The target was a DUF4174 domain-containing protein from Hyphomicrobiales.

Target sequence: MFQKYKWEKRLLISYFHNDEFYPIIIEEINRYFMQKSQETEERQLKHIAITRDDFDKNLIPIVNKDTFGLYLVGLDGTLKRYSKDLKLLESLLSVIDSMPMRKMGIKK

Starting nanobody, numbered sequentially along the chain: QLQLVESGGGLVQAGGSMRLSCAASGTISYYITGWHRQAPGKQRELVAKILRESTYYDDSVKGRFTISRDNTKNTVYLQMNSLKVEDTAVYYCAAKLYSESRPGYWGQGTQVTVSS

Here is the predicted structure of the unmutated complex.
Amino acid sequence: MFQKYKWEKRLLISYFHNDEFYPIIIEEINRYFMQKSQETEERQLKHIAITRDDFDKNLIPIVNKDTFGLYLVGLDGTLKRYSKDLKLLESLLSVIDSMPMRKMGIKK
Amino acid sequence: QLQLVESGGGLVQAGGSMRLSCAASGTISYYITGWHRQAPGKQRELVAKILRESTYYDDSVKGRFTISRDNTKNTVYLQMNSLKVEDTAVYYCAAKLYSESRPGYWGQGTQVTVSS
């Protein structure tokens, strides 16, 4: 499912229960990306929202089916951070900037 | 650890109004916060919850109760109008990360008693 993004994009994967507050949580994350579009594009960062149904059709080894939250995936396709709350959005760019690939050679 | 402290409960006549407050020890902007109540001999039940501007109310309180929050004060409010005797309960403030199925943080509860 996400293999096409390897060495193309960093991913913020949001995996939450699809209940009455799901749309507002996804909207809040999308608003973050819209408000910080230059910064996220510079870091090759993409948001992908998934639900439990995605596991019925695909193997998603980087996401634990029983663990909702935010998963930050590096350019190499490995998990770099997991968070069970949206507070990660406040530190997201600095977390990415601390990564070795980001420090070593990213042109602006 | 998030700590929650309720205030504002007490005795009120039926048809009256009361406002409950829940002060949090830290930021609540990323929590679903809300109120549950437990009447004598009954299970604790959800009354209302809020995330940002989105709210949910139990059918028994819709139109009478209003949940709101002030993120600068880390405080959640429950305005209760047109109170009925069946609203008598201990009211608990609760906070839940959206990734969790149940609230991880609870207040001690505040008694609300509605007399006829």

Every structure and outcome here came from a model's prediction of the interface, and none from a laboratory measurement.

## Candidate 1: Y98P

We begin in the nanobody's CDR3, with Y98P. The starting design had no reliable placement on the target, so the tyrosine's contacts were unknown. The mutant was predicted to bind far better and became the best design so far. Proline rested against target F16, I25 and D85, which suggested that a compact, nonpolar side chain suited this largely hydrophobic spot.

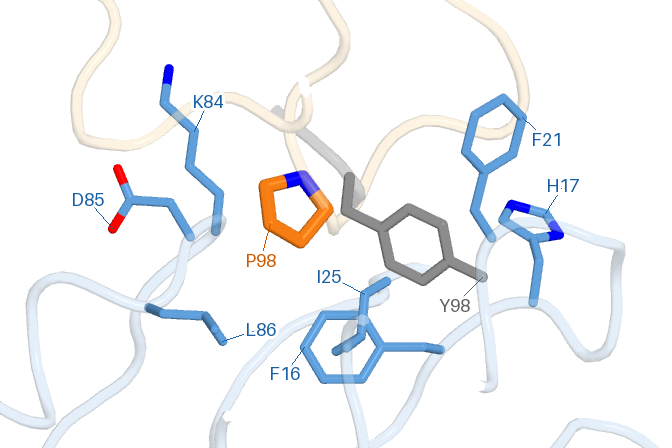
Y98P near target F16, I25 and D85, with the old side chain gray, the new one orange and target residues blue. Here and below, any dashes link polar atoms that lie close in one sampled model; the text counts only contacts that most of the models share.

## Candidate 2: R52P and P98L

R52P removed a CDR2 arginine that formed a salt bridge with target E28, while P98L replaced the proline lying against target F16, I25 and D85. The calculation strongly disfavored the pair. No dependable complex emerged, leaving no contacts to inspect and no way to divide the blame.

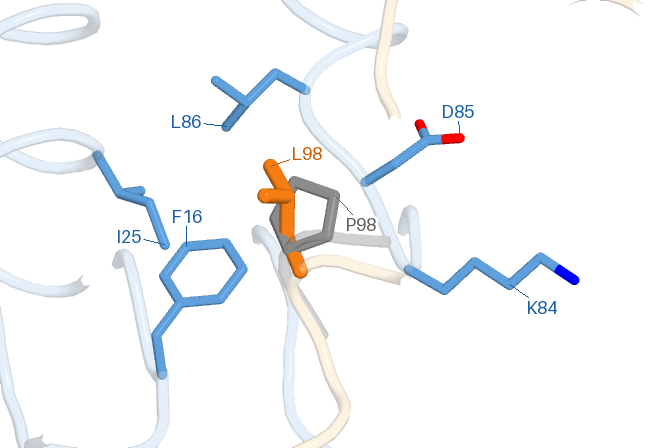
P98L beside target F16, I25 and D85.

## Candidate 3: I32Y

In CDR1, I32Y changed a residue touching F21, I24 and I25 on a target helix. The modelled interaction got much weaker, and the nanobody could no longer be placed with confidence. The tyrosine may have been too bulky or too polar for that hydrophobic patch.

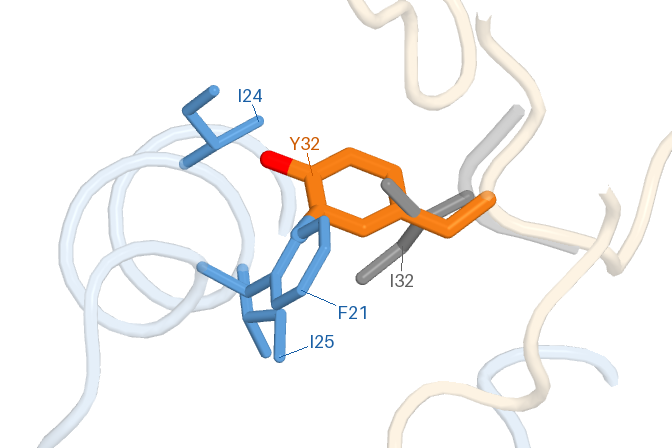
I32Y with target F21, I24 and I25.

## Candidate 4: S99Y

Back in CDR3, S99Y replaced a serine that touched target F68 and K84 and hydrogen-bonded to the K84 backbone through both its own backbone and its hydroxyl. This candidate was predicted to bind worse. Tyrosine kept the neighbors but lost those bonds. Although binder E53 gained a hydrogen bond to target Q35, binder Y30, L97 and P98 lost contacts with target K84 or D85, as though the ring had pushed that stretch away.

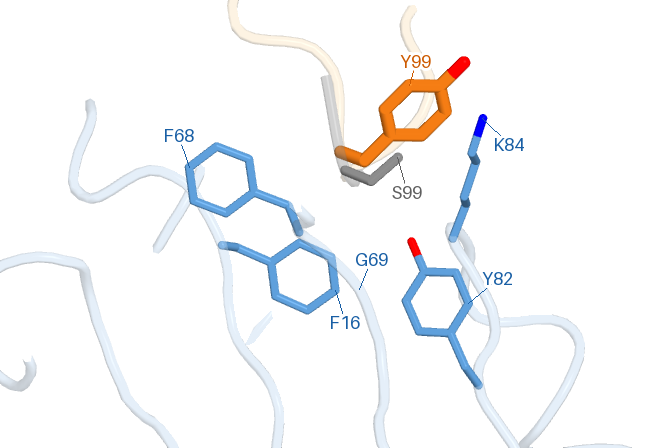
S99Y near target F68, Y82 and K84.

## Candidate 5: Y30W and R52E

Y30W enlarged a CDR1 residue lying against target D85, K87 and E90, and R52E reversed the charge paired with target E28. Predicted binding stayed about the same, so neither was kept. Tryptophan also reached target L86 and L89 and hydrogen-bonded to E90, while the glutamate still touched target E28 without a salt bridge. A gain may have offset a loss, or both changes may have mattered little.

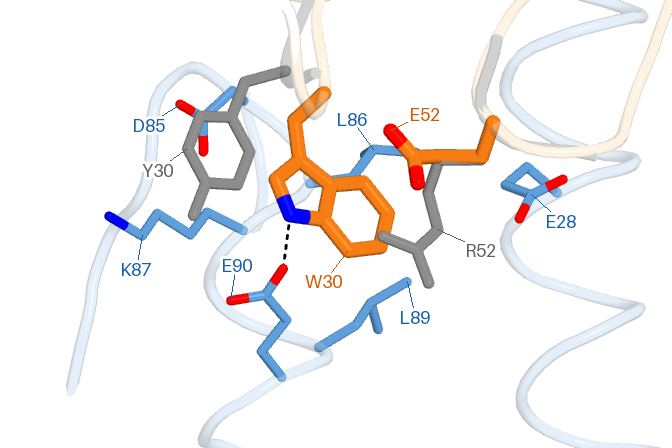
Y30W and R52E with target E28, L86, K87, L89 and E90.

## Candidate 6: E53D and S99A

E53D shortened a CDR2 side chain that made a salt bridge with target R31, and S99A removed the hydroxyl bonded to target K84. The calculation was essentially indifferent, and the best design so far stood. Aspartate lost the salt bridge and sat near the like charge of target E28. Alanine preserved the backbone bond to target K84 and added one to H17, so the hydroxyl seemed dispensable, at least in this pairing.

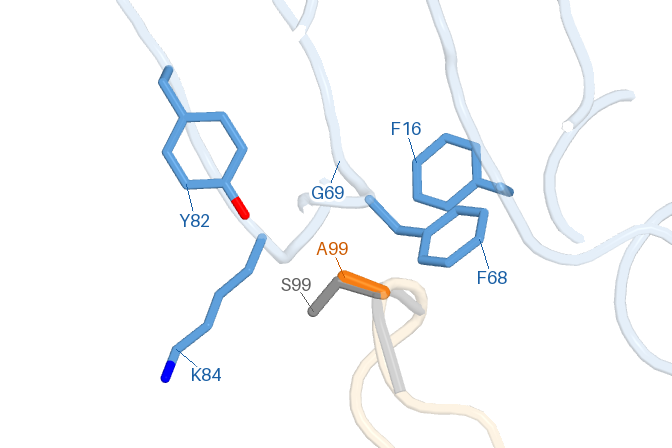
S99A beside target F68, G69 and K84.

## Candidate 7: S99E

S99E put a negative charge in place of the serine next to target F68 and K84. It was computed to be unfavorable. Glutamate formed no salt bridge with that lysine and lost the hydrogen bonds to it, despite gaining a backbone bond to target H17. The salt bridge from binder E53 to target R31 also disappeared. The longer side chain probably fitted poorly, even with an opposite charge nearby.

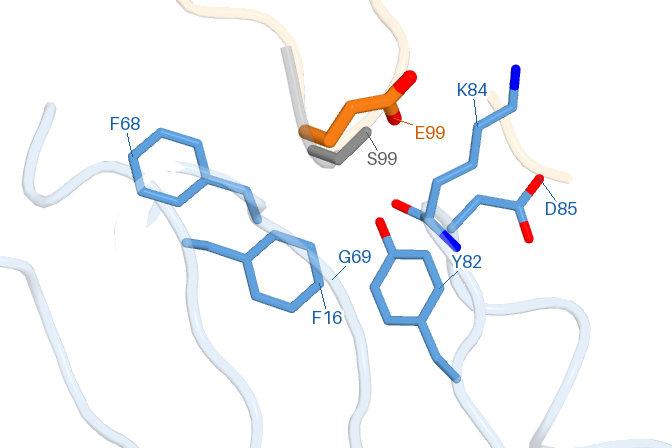
S99E near target F68, K84 and D85.

## Candidate 8: S99L

With S99L, a hydrophobic side chain replaced the serine bonded to the target's K84 backbone. The modelled interaction became far weaker. Leucine lost those bonds and left target F68, settling among F16, G69, L70, K84 and L86. The nanobody shifted, and its I32 lost touch with target I25. Making room for leucine apparently disturbed the wider interface.

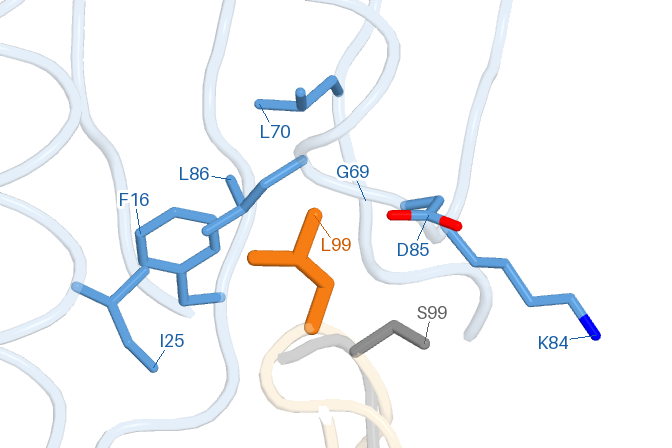
S99L among target F16, G69, L70, K84 and L86.

## Candidate 9: S54Y

S54Y changed a CDR2 serine that lay against target I24, E27 and E28 and hydrogen-bonded to E28 and R31. The calculation disfavored it. Of those partners, tyrosine retained only I24. New contacts elsewhere, including a salt bridge from binder K49 to target E20, seemingly did not make up for the disruption.

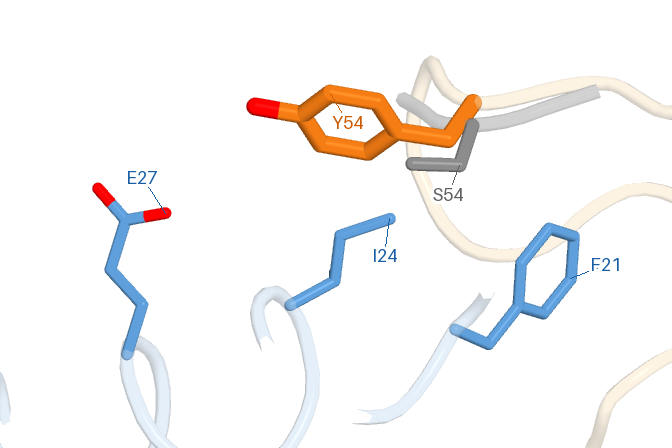
S54Y near target F21, I24 and E27, with the old binder superimposed on the new pose.

## Candidate 10: K96P

Near the start of CDR3, K96P replaced a lysine touching target F21. This mutant was predicted to bind worse. Proline touched F21 too, so the contacts did not explain the result, though its ring may have constrained the loop.

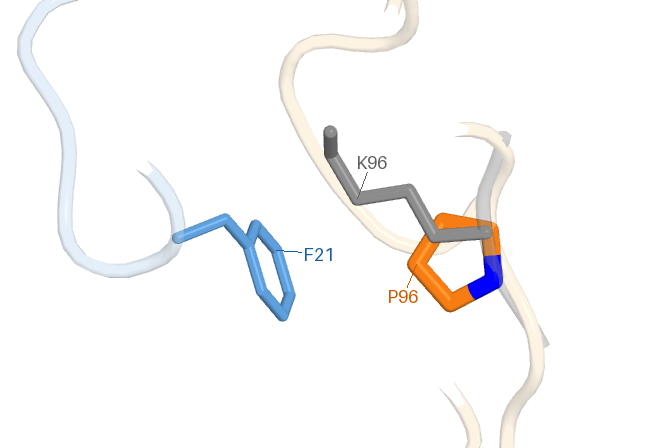
K96P beside target F21.

## Candidate 11: S54I and S99L

S54I and S99L replaced two serines, the first hydrogen-bonded to target E28 and R31 and the second to target K84. Together they were computed to be highly unfavorable, and no trustworthy placement remained. S99L had already been costly alone, so the contribution of S54I was unclear.

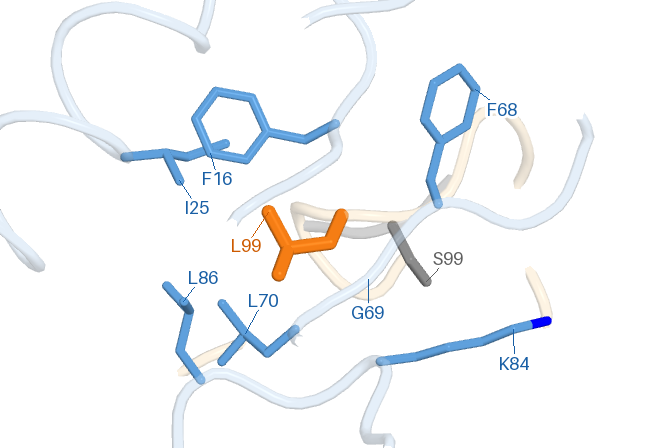
S99L with target F16, F68, K84 and L86.

## Candidate 12: P98I

P98I exchanged the proline against target F16, I25 and D85 for a branched side chain. The modelled interaction was about as strong as before, and proline stayed. Isoleucine kept those contacts and added target L86, suggesting that nonpolar packing mattered more than the proline ring itself. Binder S99 lost its backbone-to-backbone bond with target K84, so that bond alone was unlikely to explain the sensitivity of position 99.

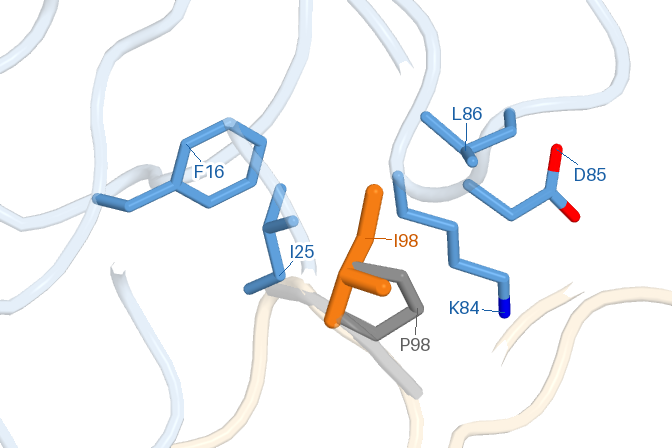
P98I near target F16, I25, D85 and L86.

## Candidate 13: S99W

S99W placed the largest side chain where serine had met target F68 and K84. Predicted binding was much worse. Tryptophan touched target K84 and D85 but lost F68 and the hydrogen bonds, while binder Y30, L97 and P98 lost contacts with that same K84–D85 stretch. As with tyrosine, crowding was the likely cause.

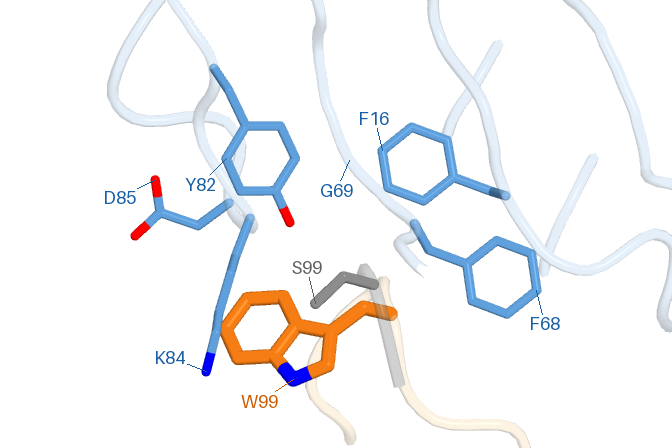
S99W beside target F68, K84 and D85.

## Candidate 14: S29K and Y56S

S29K changed a CDR1 serine with no consistent target contact, and Y56S trimmed a CDR2 tyrosine that only grazed target I24. The calculation favored the pair, and both mutations joined Y98P in the best design so far.

Lysine formed a salt bridge with target E28, while the new serine just brushed target E20. The nanobody also shifted: its K49 formed a salt bridge with target E20, its L51 met target F21, and its R52 reached target I24. Some contacts went, including that of binder I32 with target I25. The benefit could have come from the added charge pairing, the repositioning or both, and neither mutation was tried alone.

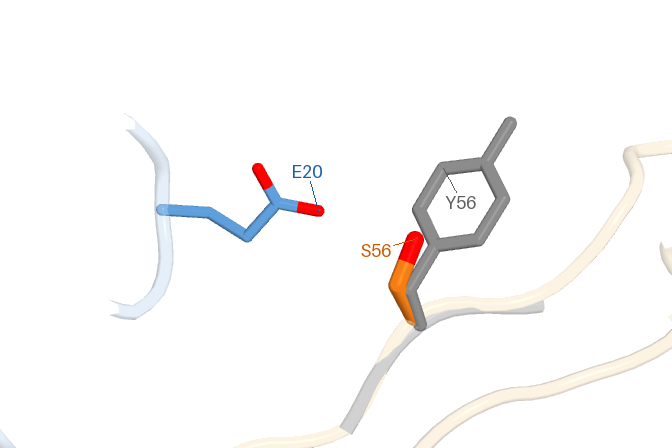
Y56S near target E20, with the old binder superimposed on the new pose.

## Candidate 15: R52L

R52L replaced the arginine that now lay against target I24 and still formed a salt bridge with target E28. The modelled interaction got stronger, and the mutation was carried forward. Leucine touched both of those residues, and binder Y30 moved its hydrogen bond and packing from target E90 to E28. Leucine plausibly suited the nonpolar I24, while E28 could find other polar partners. The earlier candidate containing R52E had also given up this salt bridge without a net cost.

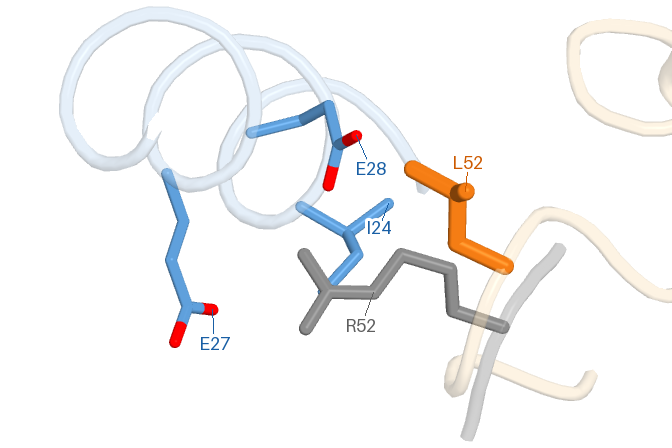
R52L with target I24, E27 and E28.

## Candidate 16: L51A

Next door in CDR2, L51A shortened a leucine that contacted target F21, I24 and I25. This candidate was predicted to bind far worse. Alanine reached only F21, and binder Y30 lost its hold on target E28. Although binder L52 picked up target I25, the hydrophobic patch was probably left poorly covered.

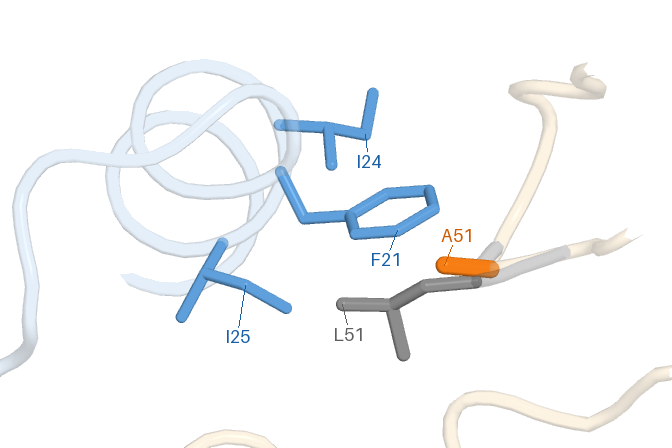
L51A beside target F21, I24 and I25.

## The resulting design

The best design overall was candidate 15, which carried S29K, R52L, Y56S and Y98P and was predicted to bind far better than the start, with a confidently modelled interface.

Final sequence: QLQLVESGGGLVQAGGSMRLSCAASGTIKYYITGWHRQAPGKQRELVAKILLESTSYDDSVKGRFTISRDNTKNTVYLQMNSLKVEDTAVYYCAAKLPSESRPGYWGQGTQVTVSS

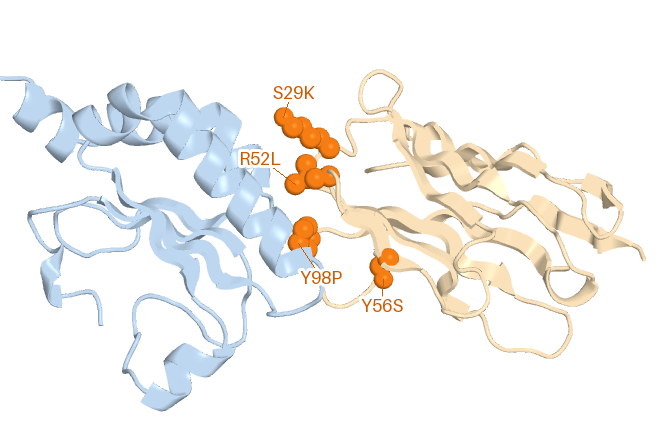
The whole final complex, with the target pale blue, the binder pale orange and the side chains that differ from the start as orange spheres.

## What this target wanted

The predictions favored aliphatic side chains over the target's hydrophobic F16, F21, I24 and I25. Binder I32, L51 and L52 covered the helical part of that patch, while P98 met target F16 and I25, with isoleucine serving about equally well there.

Around this core, they favored small residues and complementary polar groups. Binder S54 sat against the helix, and S99 fitted beside target F68 and bonded to the K84 backbone, with binder L97 resting on target K84 and D85. Binder K49 and E100 formed salt bridges with target E20 and K84, respectively, and binder Y30 hydrogen-bonded to target E28, although none of these three binder residues was mutated alone.

The binder changes to avoid, by these calculations, were tyrosine at 32, 54 or 98, proline at 96, shrinking L51 to alanine, and larger side chains at 99, whether aromatic, aliphatic or acidic.